# Matching a Greasy Helical Face with a Charged Rim

## The site and the starting design

The target is a hemerythrin-like domain-containing protein from a mine drainage metagenome, and the site on it is built from helices. Its middle is hydrophobic: W69, F73, L75, L76, L77, A122 and V123 offer aromatic and aliphatic surface, with G72 leaving a gap among them. Around this lie charged and polar residues, including E79, Q80, E83, E114, H115, R118 and T126. A binder must therefore cover grease with grease while giving the charged groups suitable partners.

Target sequence: MSEGLEVLRGEHRRILEVFDRFEQRCALPTEPPPEYVDDILEFIQIYIDANHHGKEERALFRATDAHPWLNGFALLLNEQHEEGRGLVRSIVCARDRGQSGITELRAYVEYLREHIARENEAVFVTMEQALDEDSSNDLATRFAEIEREVIGRWQIAEPDEEHRPIGDLRRWGSLLASS

The starting design is a minibinder with two helices joined by a short loop.

Starting design: MKTKAEKIEEIIEEIFQKLFEKILEKYRKKKKSGKGPNTFAIFDLMIALQKIFFKLMKIIKKEEK

Structure prediction before any mutation:
């Protein structure tokens, strides 16, 4: 498995963990507090969209340009990213109106699980076989650059963690904490 | 100089590429009209076509020897 694609697979695991915890919280008798929904929304906007989808759109999908089959899949995945952004806007709209946003967030979670499944099962496997070692190493380097850019732009790292991976930042602690 | 198998492979690649492009073009047209098909269904159709393509390529390489 290439280093670059393993970065993306690891991010999928982190995303699915946050989603699993959200769904478990929703199974309790009490509704999640609005602050929890807002924390997940921030994770979606920065970790999922700016970071993860950004790596895919700005680097991974660019690596498919010379591979017509992969390029076609990349175009469809990009359409799924745009559909997901539409669902995020629905969450934002609900929260701006003082509503919980839980129904909208559940719809986004369901959609993104289907999206991730297709990336893991079909596209990343095919890309692993199609990309040579030099291209795979370039992706890992490019992903690291994009990740640092996102951390800086969104100012999500404390001074003592500026060089830590984006997934390890304390900012996400409440989403992964057991309760 | 290309072998007959290599020429056949190129023709098959061209046919499947054109089919792939036509499916994507129809998807885009339906999306513009607001009647877009489920992007997951189109994605799954493309996966099925890719599997058929690779099976054909495997058969052709077997026949080449």
């Amino acid at each position: 498995m290439s280093e670059g694609l393993e970065v993306l697979r690891g991010e999928h695991r982190r995303i699915l963990e946050v989603f699993d915890r959200f769904e478990q919280r929703c199974a309790l008798p009490t509704e999640p507090p609005p602050e929890y929904v807002d924390d997940i929304l921030e994770f979606i906007q920065i970790y999922i969209d700016a970071n993860h989808h950004g790596k895919e759109e700005r680097a991974l999908f660019r690596a498919t340009d010379a591979h017509p089959w992969l390029n076609g899949f990349a175009l469809l995945l990009n359409e799924q990213h745009e559909e997901g952004r539409g669902l995020v806007r629905s969450i934002v709209c609900a929260r701006d109106r003082g509503q919980s946003g839980i129904t909208e967030l559940r719809a986004y979670v369901e959609y993104l699980r289907e999206h991730i499944a297709r990336e893991n099962e079909a596209v990343f496997v095919t890309m692993e076989q199609a990309l040579d070692e030099d291209s795979s190493n370039d992706l890992a380097t490019r992903f690291a650059e994009i990740e640092r850019e996102v951390i800086g732009r969104w100012q999500i790292a404390e001074p003592d963690e500026e060089h830590r991976p984006i997934g390890d930042l304390r900012r996400w602690g409440s989403l992964l904490a057991s309760s | 100089m290309k072998t007959k198998a290599e020429k056949i492979e190129e023709i098959i690649e061209e046919i499947f590429q054109k089919l792939f492009e036509k499916i994507l073009e129809k998807y885009r047209k339906k999306k513009k009209s607001g009647k877009g098909p489920n992007t997951f269904a189109i994605f799954d159709l493309m996966i099925a076509l890719q599997k058929i393509f690779f099976k054909l390529m495997k058969i052709i390489k077997k026949e080449e020897k």

In helix 1, the binder's F16 and F20 lie against W69, L24 meets G72 and L76, and K31 forms a salt bridge with E79. In helix 2, F40 covers Q80, Y111, E114, H115 and R118, F43 sits over the hydrophobic middle, D44 pairs with R118, and F53 reaches W69.

Both the structures and the outcomes here are a prediction model's opinion of the interface; none was measured in a laboratory. Each round tests its changes on the incumbent, the best design so far, which at first is the starting design.

## The W69 edge and the first helix

Round 1 makes Q17→I + L49→F. Q17, in helix 1, rests against the target's P68; L49, in helix 2, only grazes W69. The predicted binding outcome for Q17→I + L49→F, with the incumbent as the point of comparison, is a wash, and the incumbent stays. I17 still meets P68, and F49 comes no closer to W69 than leucine did. The added hydrophobic surface probably finds little new to cover.

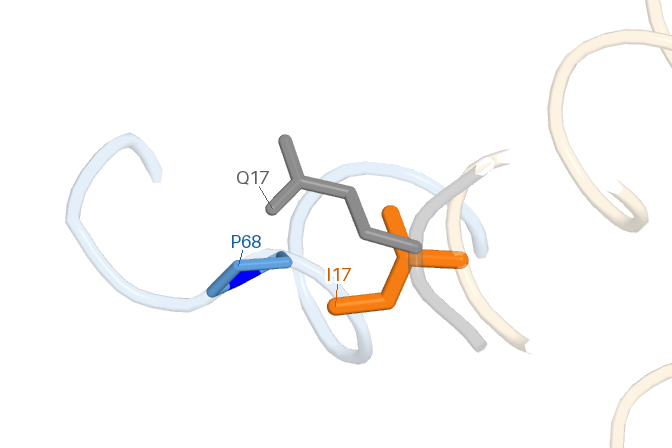
Q17→I beside the target's P68, with the old side chain in gray, the new one in orange and the target in blue. These views use one predicted model apiece and draw its polar contacts as dashes; the discussion ignores those that don't recur across predictions.

Round 2 makes L24→I + Y27→F, both in helix 1. L24 touches G72 and L76, while Y27 lies against L76 and E79. Within the binder, the L24→I + Y27→F change is not predicted to alter its affinity for the target, so the incumbent stays. I24 keeps G72 but loses L76; F27 keeps both of its partners and adds L75. These shifts may offset each other, since both new side chains remain hydrophobic.

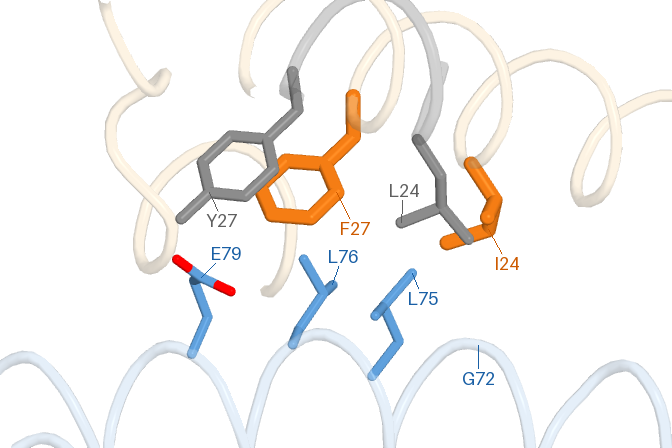
L24→I and Y27→F near the target's G72, L75, L76 and E79.

Round 3 makes F16→H + D44→N. F16 sits against W69 from helix 1, and D44 in helix 2 holds a salt bridge with R118. F16→H + D44→N is likely a setback, by the model's prediction, and is not carried forward. Neither new side chain is placed with any confidence. Asparagine has no charge with which to answer R118, a plausible cause, but the round cannot separate this from the swap at position 16.

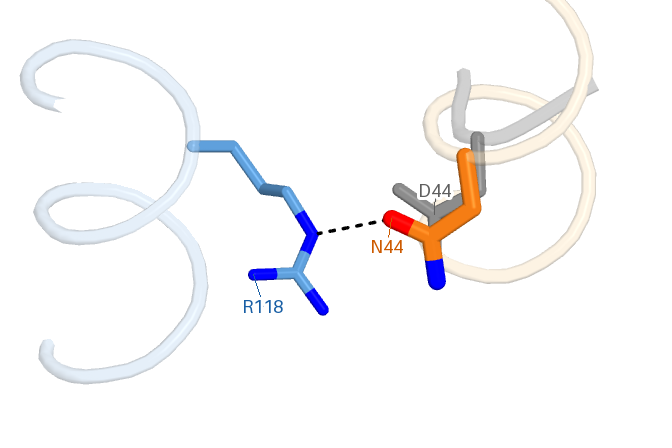
D44→N facing the target's R118.

## The hydrophobic middle around F73

Round 4 makes a single change, F43→L. F43 is at the center of helix 2's contact face, touching F73, L76, L77, R118 and V123. The F43→L variant's predicted affinity for the target increases, and it becomes the incumbent. L43 keeps F73, L76 and R118 but gives up L77 and V123, so direct contacts at this position do not explain the gain. The smaller side chain may simply fit this crowded surface better. Elsewhere, Q50 gains a hydrogen bond to T126 and K51 a salt bridge with E121.

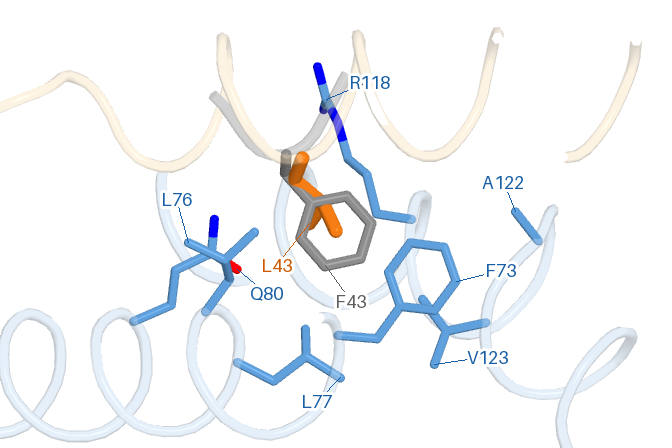
F43→L among the target's F73, L76, L77, Q80, R118, A122 and V123.

Round 5 makes Q50→M. Q50, further along helix 2, touches F73 and T126, and its side chain hydrogen-bonds to T126 and to the backbone of A122. The predicted binding outcome for Q50→M, measured against the incumbent, is a wash; the incumbent stays. M50 still covers F73 and T126 but makes neither hydrogen bond. Its greasier side chain may repay in hydrophobic contact what it loses in polar contact.

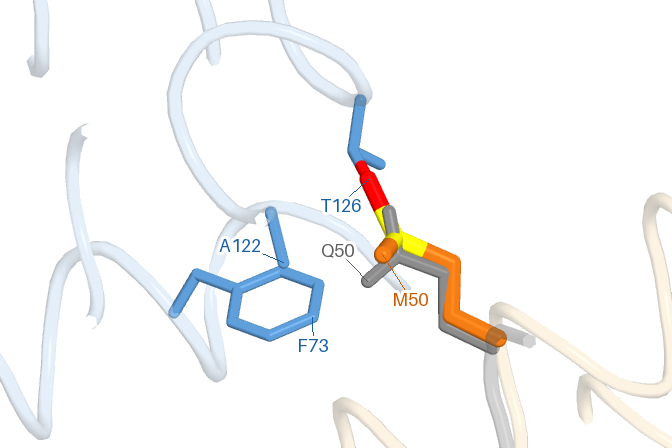
Q50→M near the target's F73, A122 and T126.

Round 6 makes I47→L. I47, in helix 2, touches F73, R118 and A122. Within the binder, the I47→L change is predicted to leave affinity for the target unaltered, and the incumbent stays. L47 keeps F73 and A122 and exchanges R118 for V123. Isoleucine and leucine are equal in size and similarly hydrophobic, so either probably serves here.

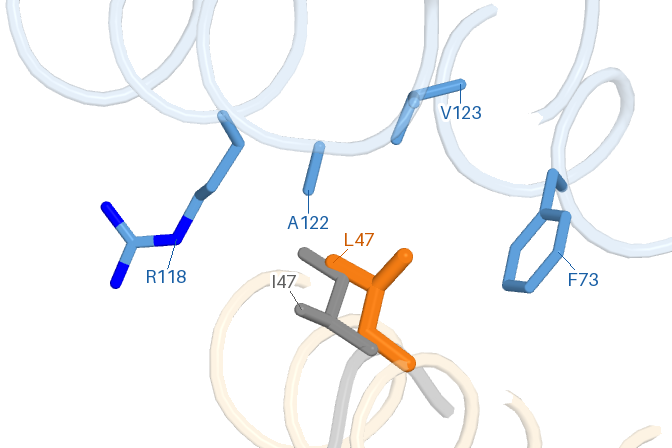
I47→L beside the target's F73, R118, A122 and V123.

## W69 and E79, on either side of the middle

Round 7 makes F53→L. F53 lies toward the end of helix 2, against W69. F53→L is likely a wash, the model predicts, and the incumbent stays. L53 has no lasting contact with the target, while Y27 regains its contact with E79. The lost aromatic contact with W69 probably contributes little by itself.

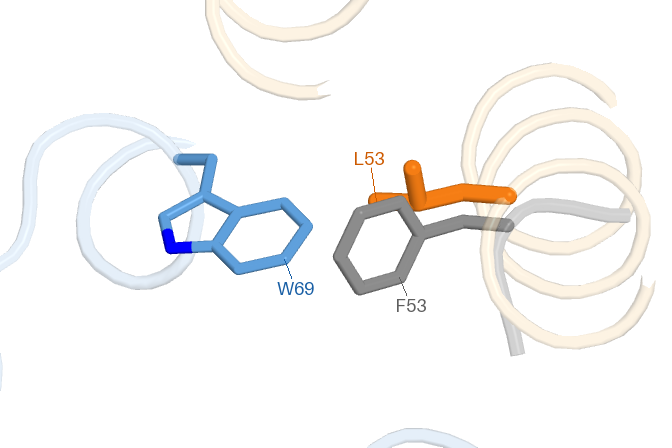
F53→L and the target's W69.

Round 8 makes K31→Q. K31, near the end of helix 1, forms a salt bridge with E79. The K31→Q variant's predicted affinity for the target is maintained, without displacing the incumbent. Q31 is uncharged and hardly meets E79, though Y27 now touches that residue. The salt bridge may add little net benefit, as charged groups must give up water to pair.

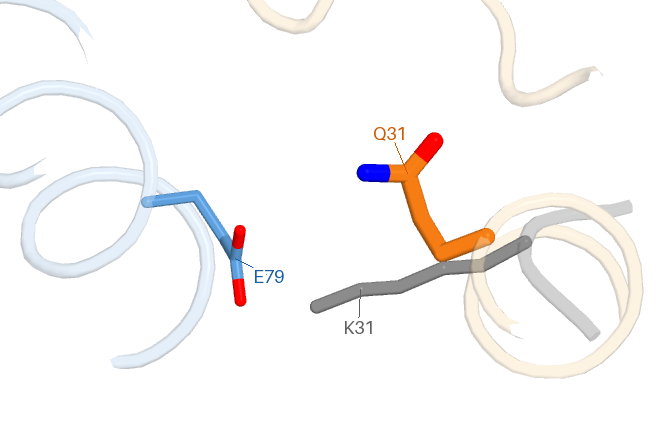
K31→Q opposite the target's E79.

Round 9 makes F16→Y + L43→F + F54→S. F16 now only brushes W69; L43 touches F73, L76 and R118; F54, in helix 2, touches Q129. The predicted binding outcome for F16→Y + L43→F + F54→S, relative to the incumbent, is a loss, and the incumbent stays. Y16 settles on W69, F43 regains L77 and V123, and S54 has no lasting contact. More contacts at position 43 thus accompany a poorer prediction. The bulk of phenylalanine may again be the difficulty, which would agree with round 4, but the three changes are not separated.

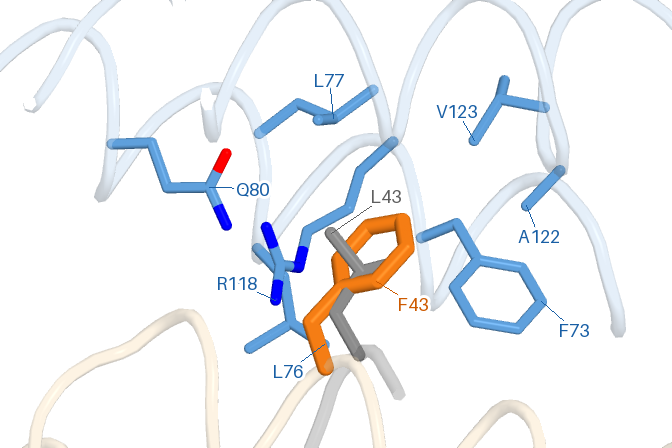
L43→F among the target's F73, L76, L77, Q80, R118, A122 and V123.

Round 10 makes K31→R, at the position that pairs with E79 through a salt bridge. Within the binder, the K31→R change is not expected to alter its affinity for the target; the incumbent stays. R31 keeps the salt bridge, and Y27 also touches E79. Lysine and arginine both carry a positive charge, which probably makes them interchangeable here.

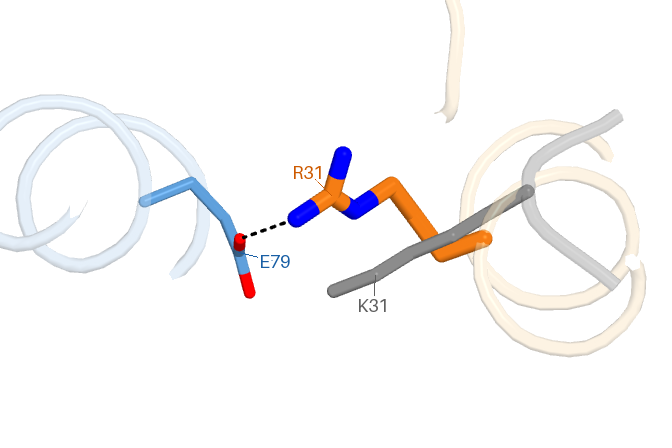
K31→R opposite the target's E79.

Round 11 makes F16→V. F16, in helix 1, has only a glancing contact with W69. F16→V is likely a wash, by prediction, and the incumbent stays. V16 rests more firmly on W69, as does L49 from helix 2. A smaller hydrophobic side chain seems enough to meet the tryptophan at this point.

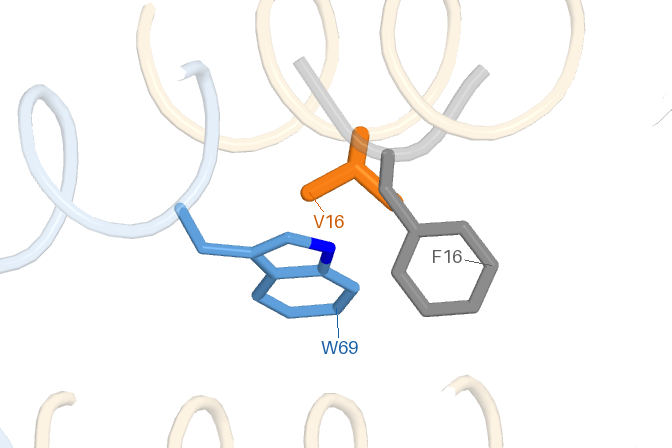
F16→V near the target's W69, with the old binder laid onto the new pose.

## From L75 across to T126

Round 12 makes R28→F + Q50→N. R28, in helix 1, just grazes L75. Q50, in helix 2, touches F73 and T126 and hydrogen-bonds to T126 and to the backbone of A122. The R28→F + Q50→N variant's predicted affinity for the target increases, and it becomes the incumbent. F28 now lies against L75, while N50 keeps F73 and the hydrogen bond to T126 but loses the one to A122. Replacing a charged side chain with an aromatic one beside leucine is a likely contributor, though neither change was tried alone.

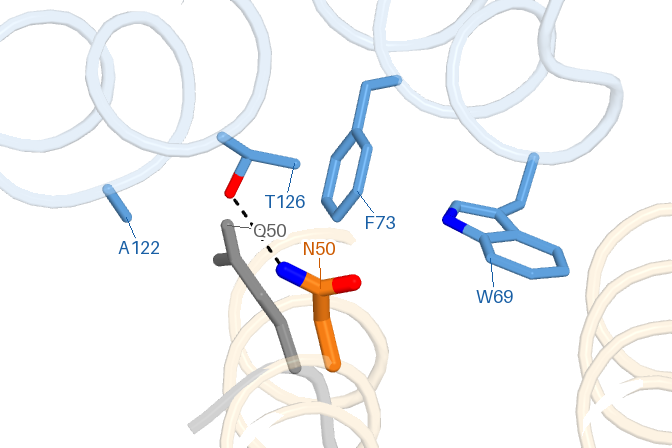
Q50→N near the target's W69, F73, A122 and T126.

Round 13 makes K31→Q + F40→Y. K31 touches E79 and forms a salt bridge with it. F40, near the start of helix 2, covers Q80, Y111, E114, H115 and R118. The predicted binding outcome for K31→Q + F40→Y, against the incumbent, is a loss, and the incumbent stays. Q31 loses E79. Y40 keeps every partner of F40 and adds side-chain hydrogen bonds to the backbone of Y111 and H115, so the contacts at position 40 do not account for the result. K31→Q alone was a wash on an earlier incumbent, which points tentatively to the added polar hydroxyl of tyrosine.

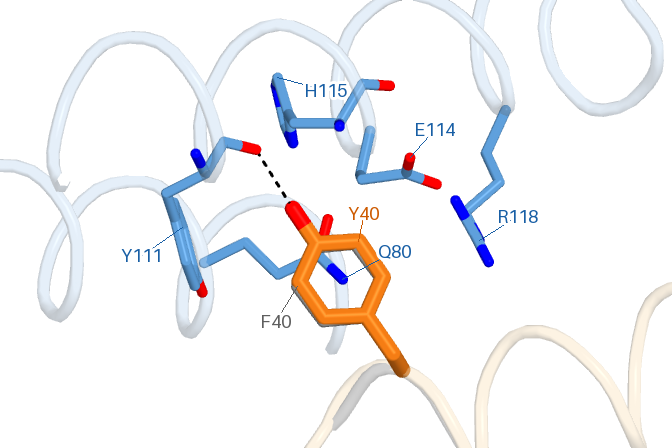
F40→Y among the target's Q80, Y111, E114, H115 and R118.

Round 14 makes I47→P + N50→D, both in helix 2. I47 touches F73, R118 and A122; N50 touches F73 and hydrogen-bonds to T126. Within the binder, the I47→P + N50→D change is predicted to decrease its affinity for the target, and by a large margin. The incumbent stays. P47 keeps only A122, and D50 hydrogen-bonds to W69 and T126 but leaves F73. Proline commonly disrupts helices, so it is the likelier culprit, though the aspartate was not tested apart from it.

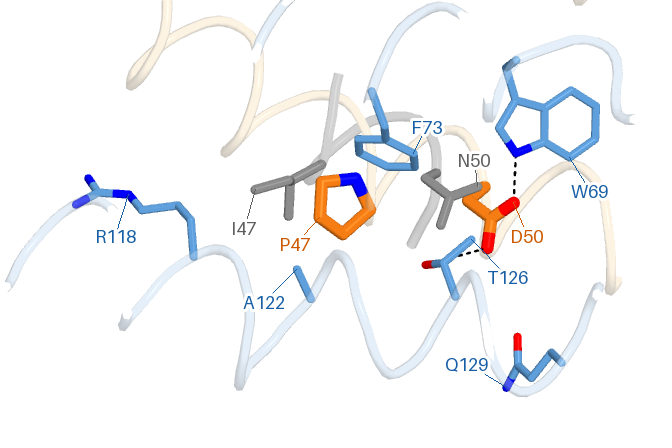
I47→P and N50→D near the target's W69, F73, R118, A122, T126 and Q129.

## The outer edge of helix 1 and the Q80 end

Round 15 makes Q17→A. Q17, in helix 1, touches P68 and W69. Q17→A is likely a wash, as predicted, and the incumbent stays. A17 keeps W69 and lets go of P68. The trimmed side chain probably did little work at this edge.

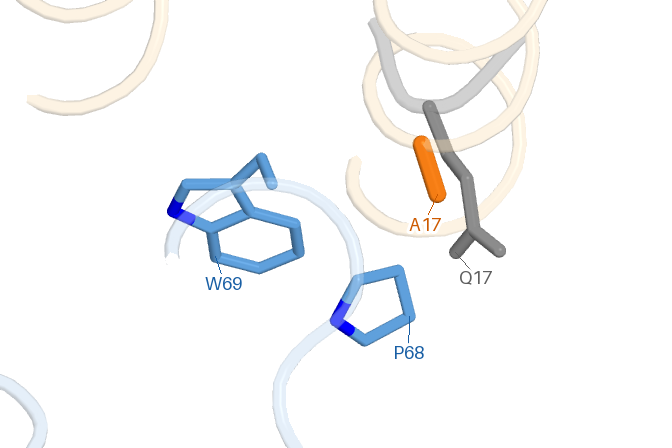
Q17→A beside the target's P68 and W69.

Round 16 makes T39→S + I42→A + K51→Q, all in helix 2. T39 touches Q80 and hydrogen-bonds to it, I42 lies against L76, and K51 has no lasting contact. The T39→S + I42→A + K51→Q variant's predicted affinity for the target increases, and it becomes the incumbent. S39 hydrogen-bonds to both Q80 and E83, A42 still meets L76, and Q51 remains without a partner. Y27 also gains a hydrogen bond to E79. The extra polar contact at E83 may help, but the round does not show which change matters.

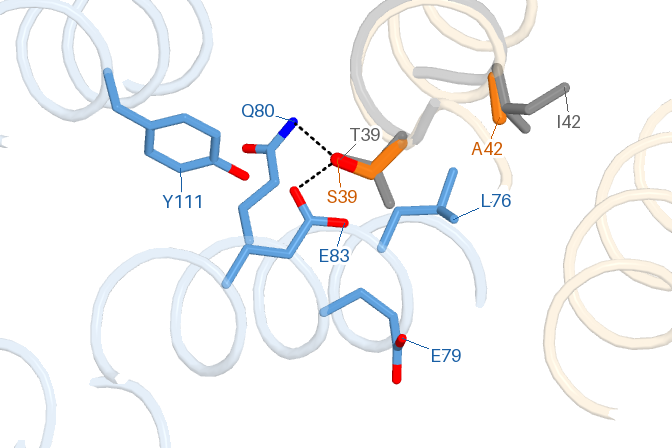
T39→S and I42→A near the target's L76, E79, Q80, E83 and Y111.

Round 17 makes Q17→A + S33→R. Q17 now only skims W69, and S33, at the end of helix 1, has no lasting contact. The predicted binding outcome for Q17→A + S33→R, compared with the incumbent, is a wash, and the incumbent stays. A17 still skims W69, and R33 finds no partner. With so little contact before or after, a neutral result is unsurprising.

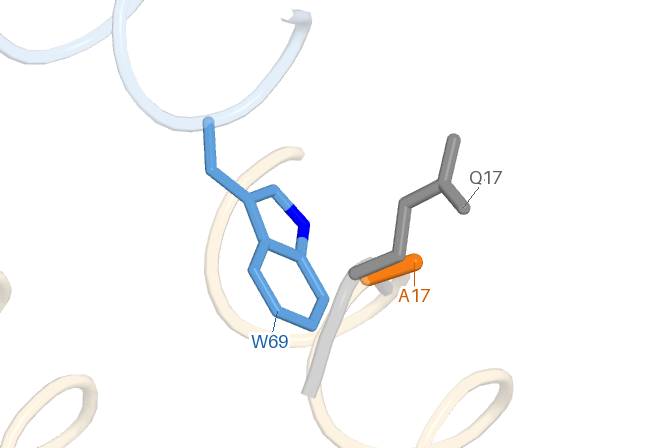
Q17→A near the target's W69.

The best design overall is therefore the one from round 16, carrying R28→F, T39→S, I42→A, F43→L, Q50→N and K51→Q. It is predicted to bind far better than the starting design, with a confidently modelled interface.

Final design: MKTKAEKIEEIIEEIFQKLFEKILEKYFKKKKSGKGPNSFAALDLMIALNQIFFKLMKIIKKEEK

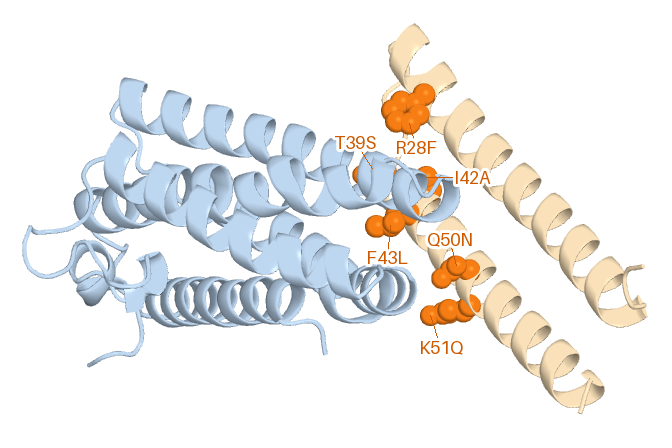
The whole final complex, with the target in pale blue, the binder in pale orange and the side chains that differ from the start as orange spheres.

## What this target wants from a binder

The predictions favor a hydrophobic center of moderate size. Position 43 gives the clearest lesson: leucine over F73 and L76 is preferred to phenylalanine, even though phenylalanine reaches more of the target. Position 47 accepts isoleucine or leucine, but proline there coincides with the largest predicted loss.

Around the center, the predictions favor keeping phenylalanine at 40, where tyrosine came with a loss despite new hydrogen bonds, and aspartate at 44, whose charge answers R118. Both cautions come from paired changes and remain tentative. Phenylalanine at 28 against L75, asparagine at 50 near F73 and T126, and serine at 39 with alanine at 42 all arrived in predicted gains, but none was isolated.

Elsewhere the site is forgiving. Against W69, position 16 accepts phenylalanine or valine, while histidine and tyrosine appeared only in losing combinations; position 53 accepts leucine. Near E79, position 31 takes lysine or arginine, and glutamine did no harm by itself. Position 17 is indifferent to glutamine, isoleucine or alanine.

What to avoid, then, is excess bulk over F73, a helix breaker in helix 2, and, more tentatively, the loss of the charge facing R118. The broader lesson is that a longer list of contacts does not guarantee a better prediction: fit matters as well as reach.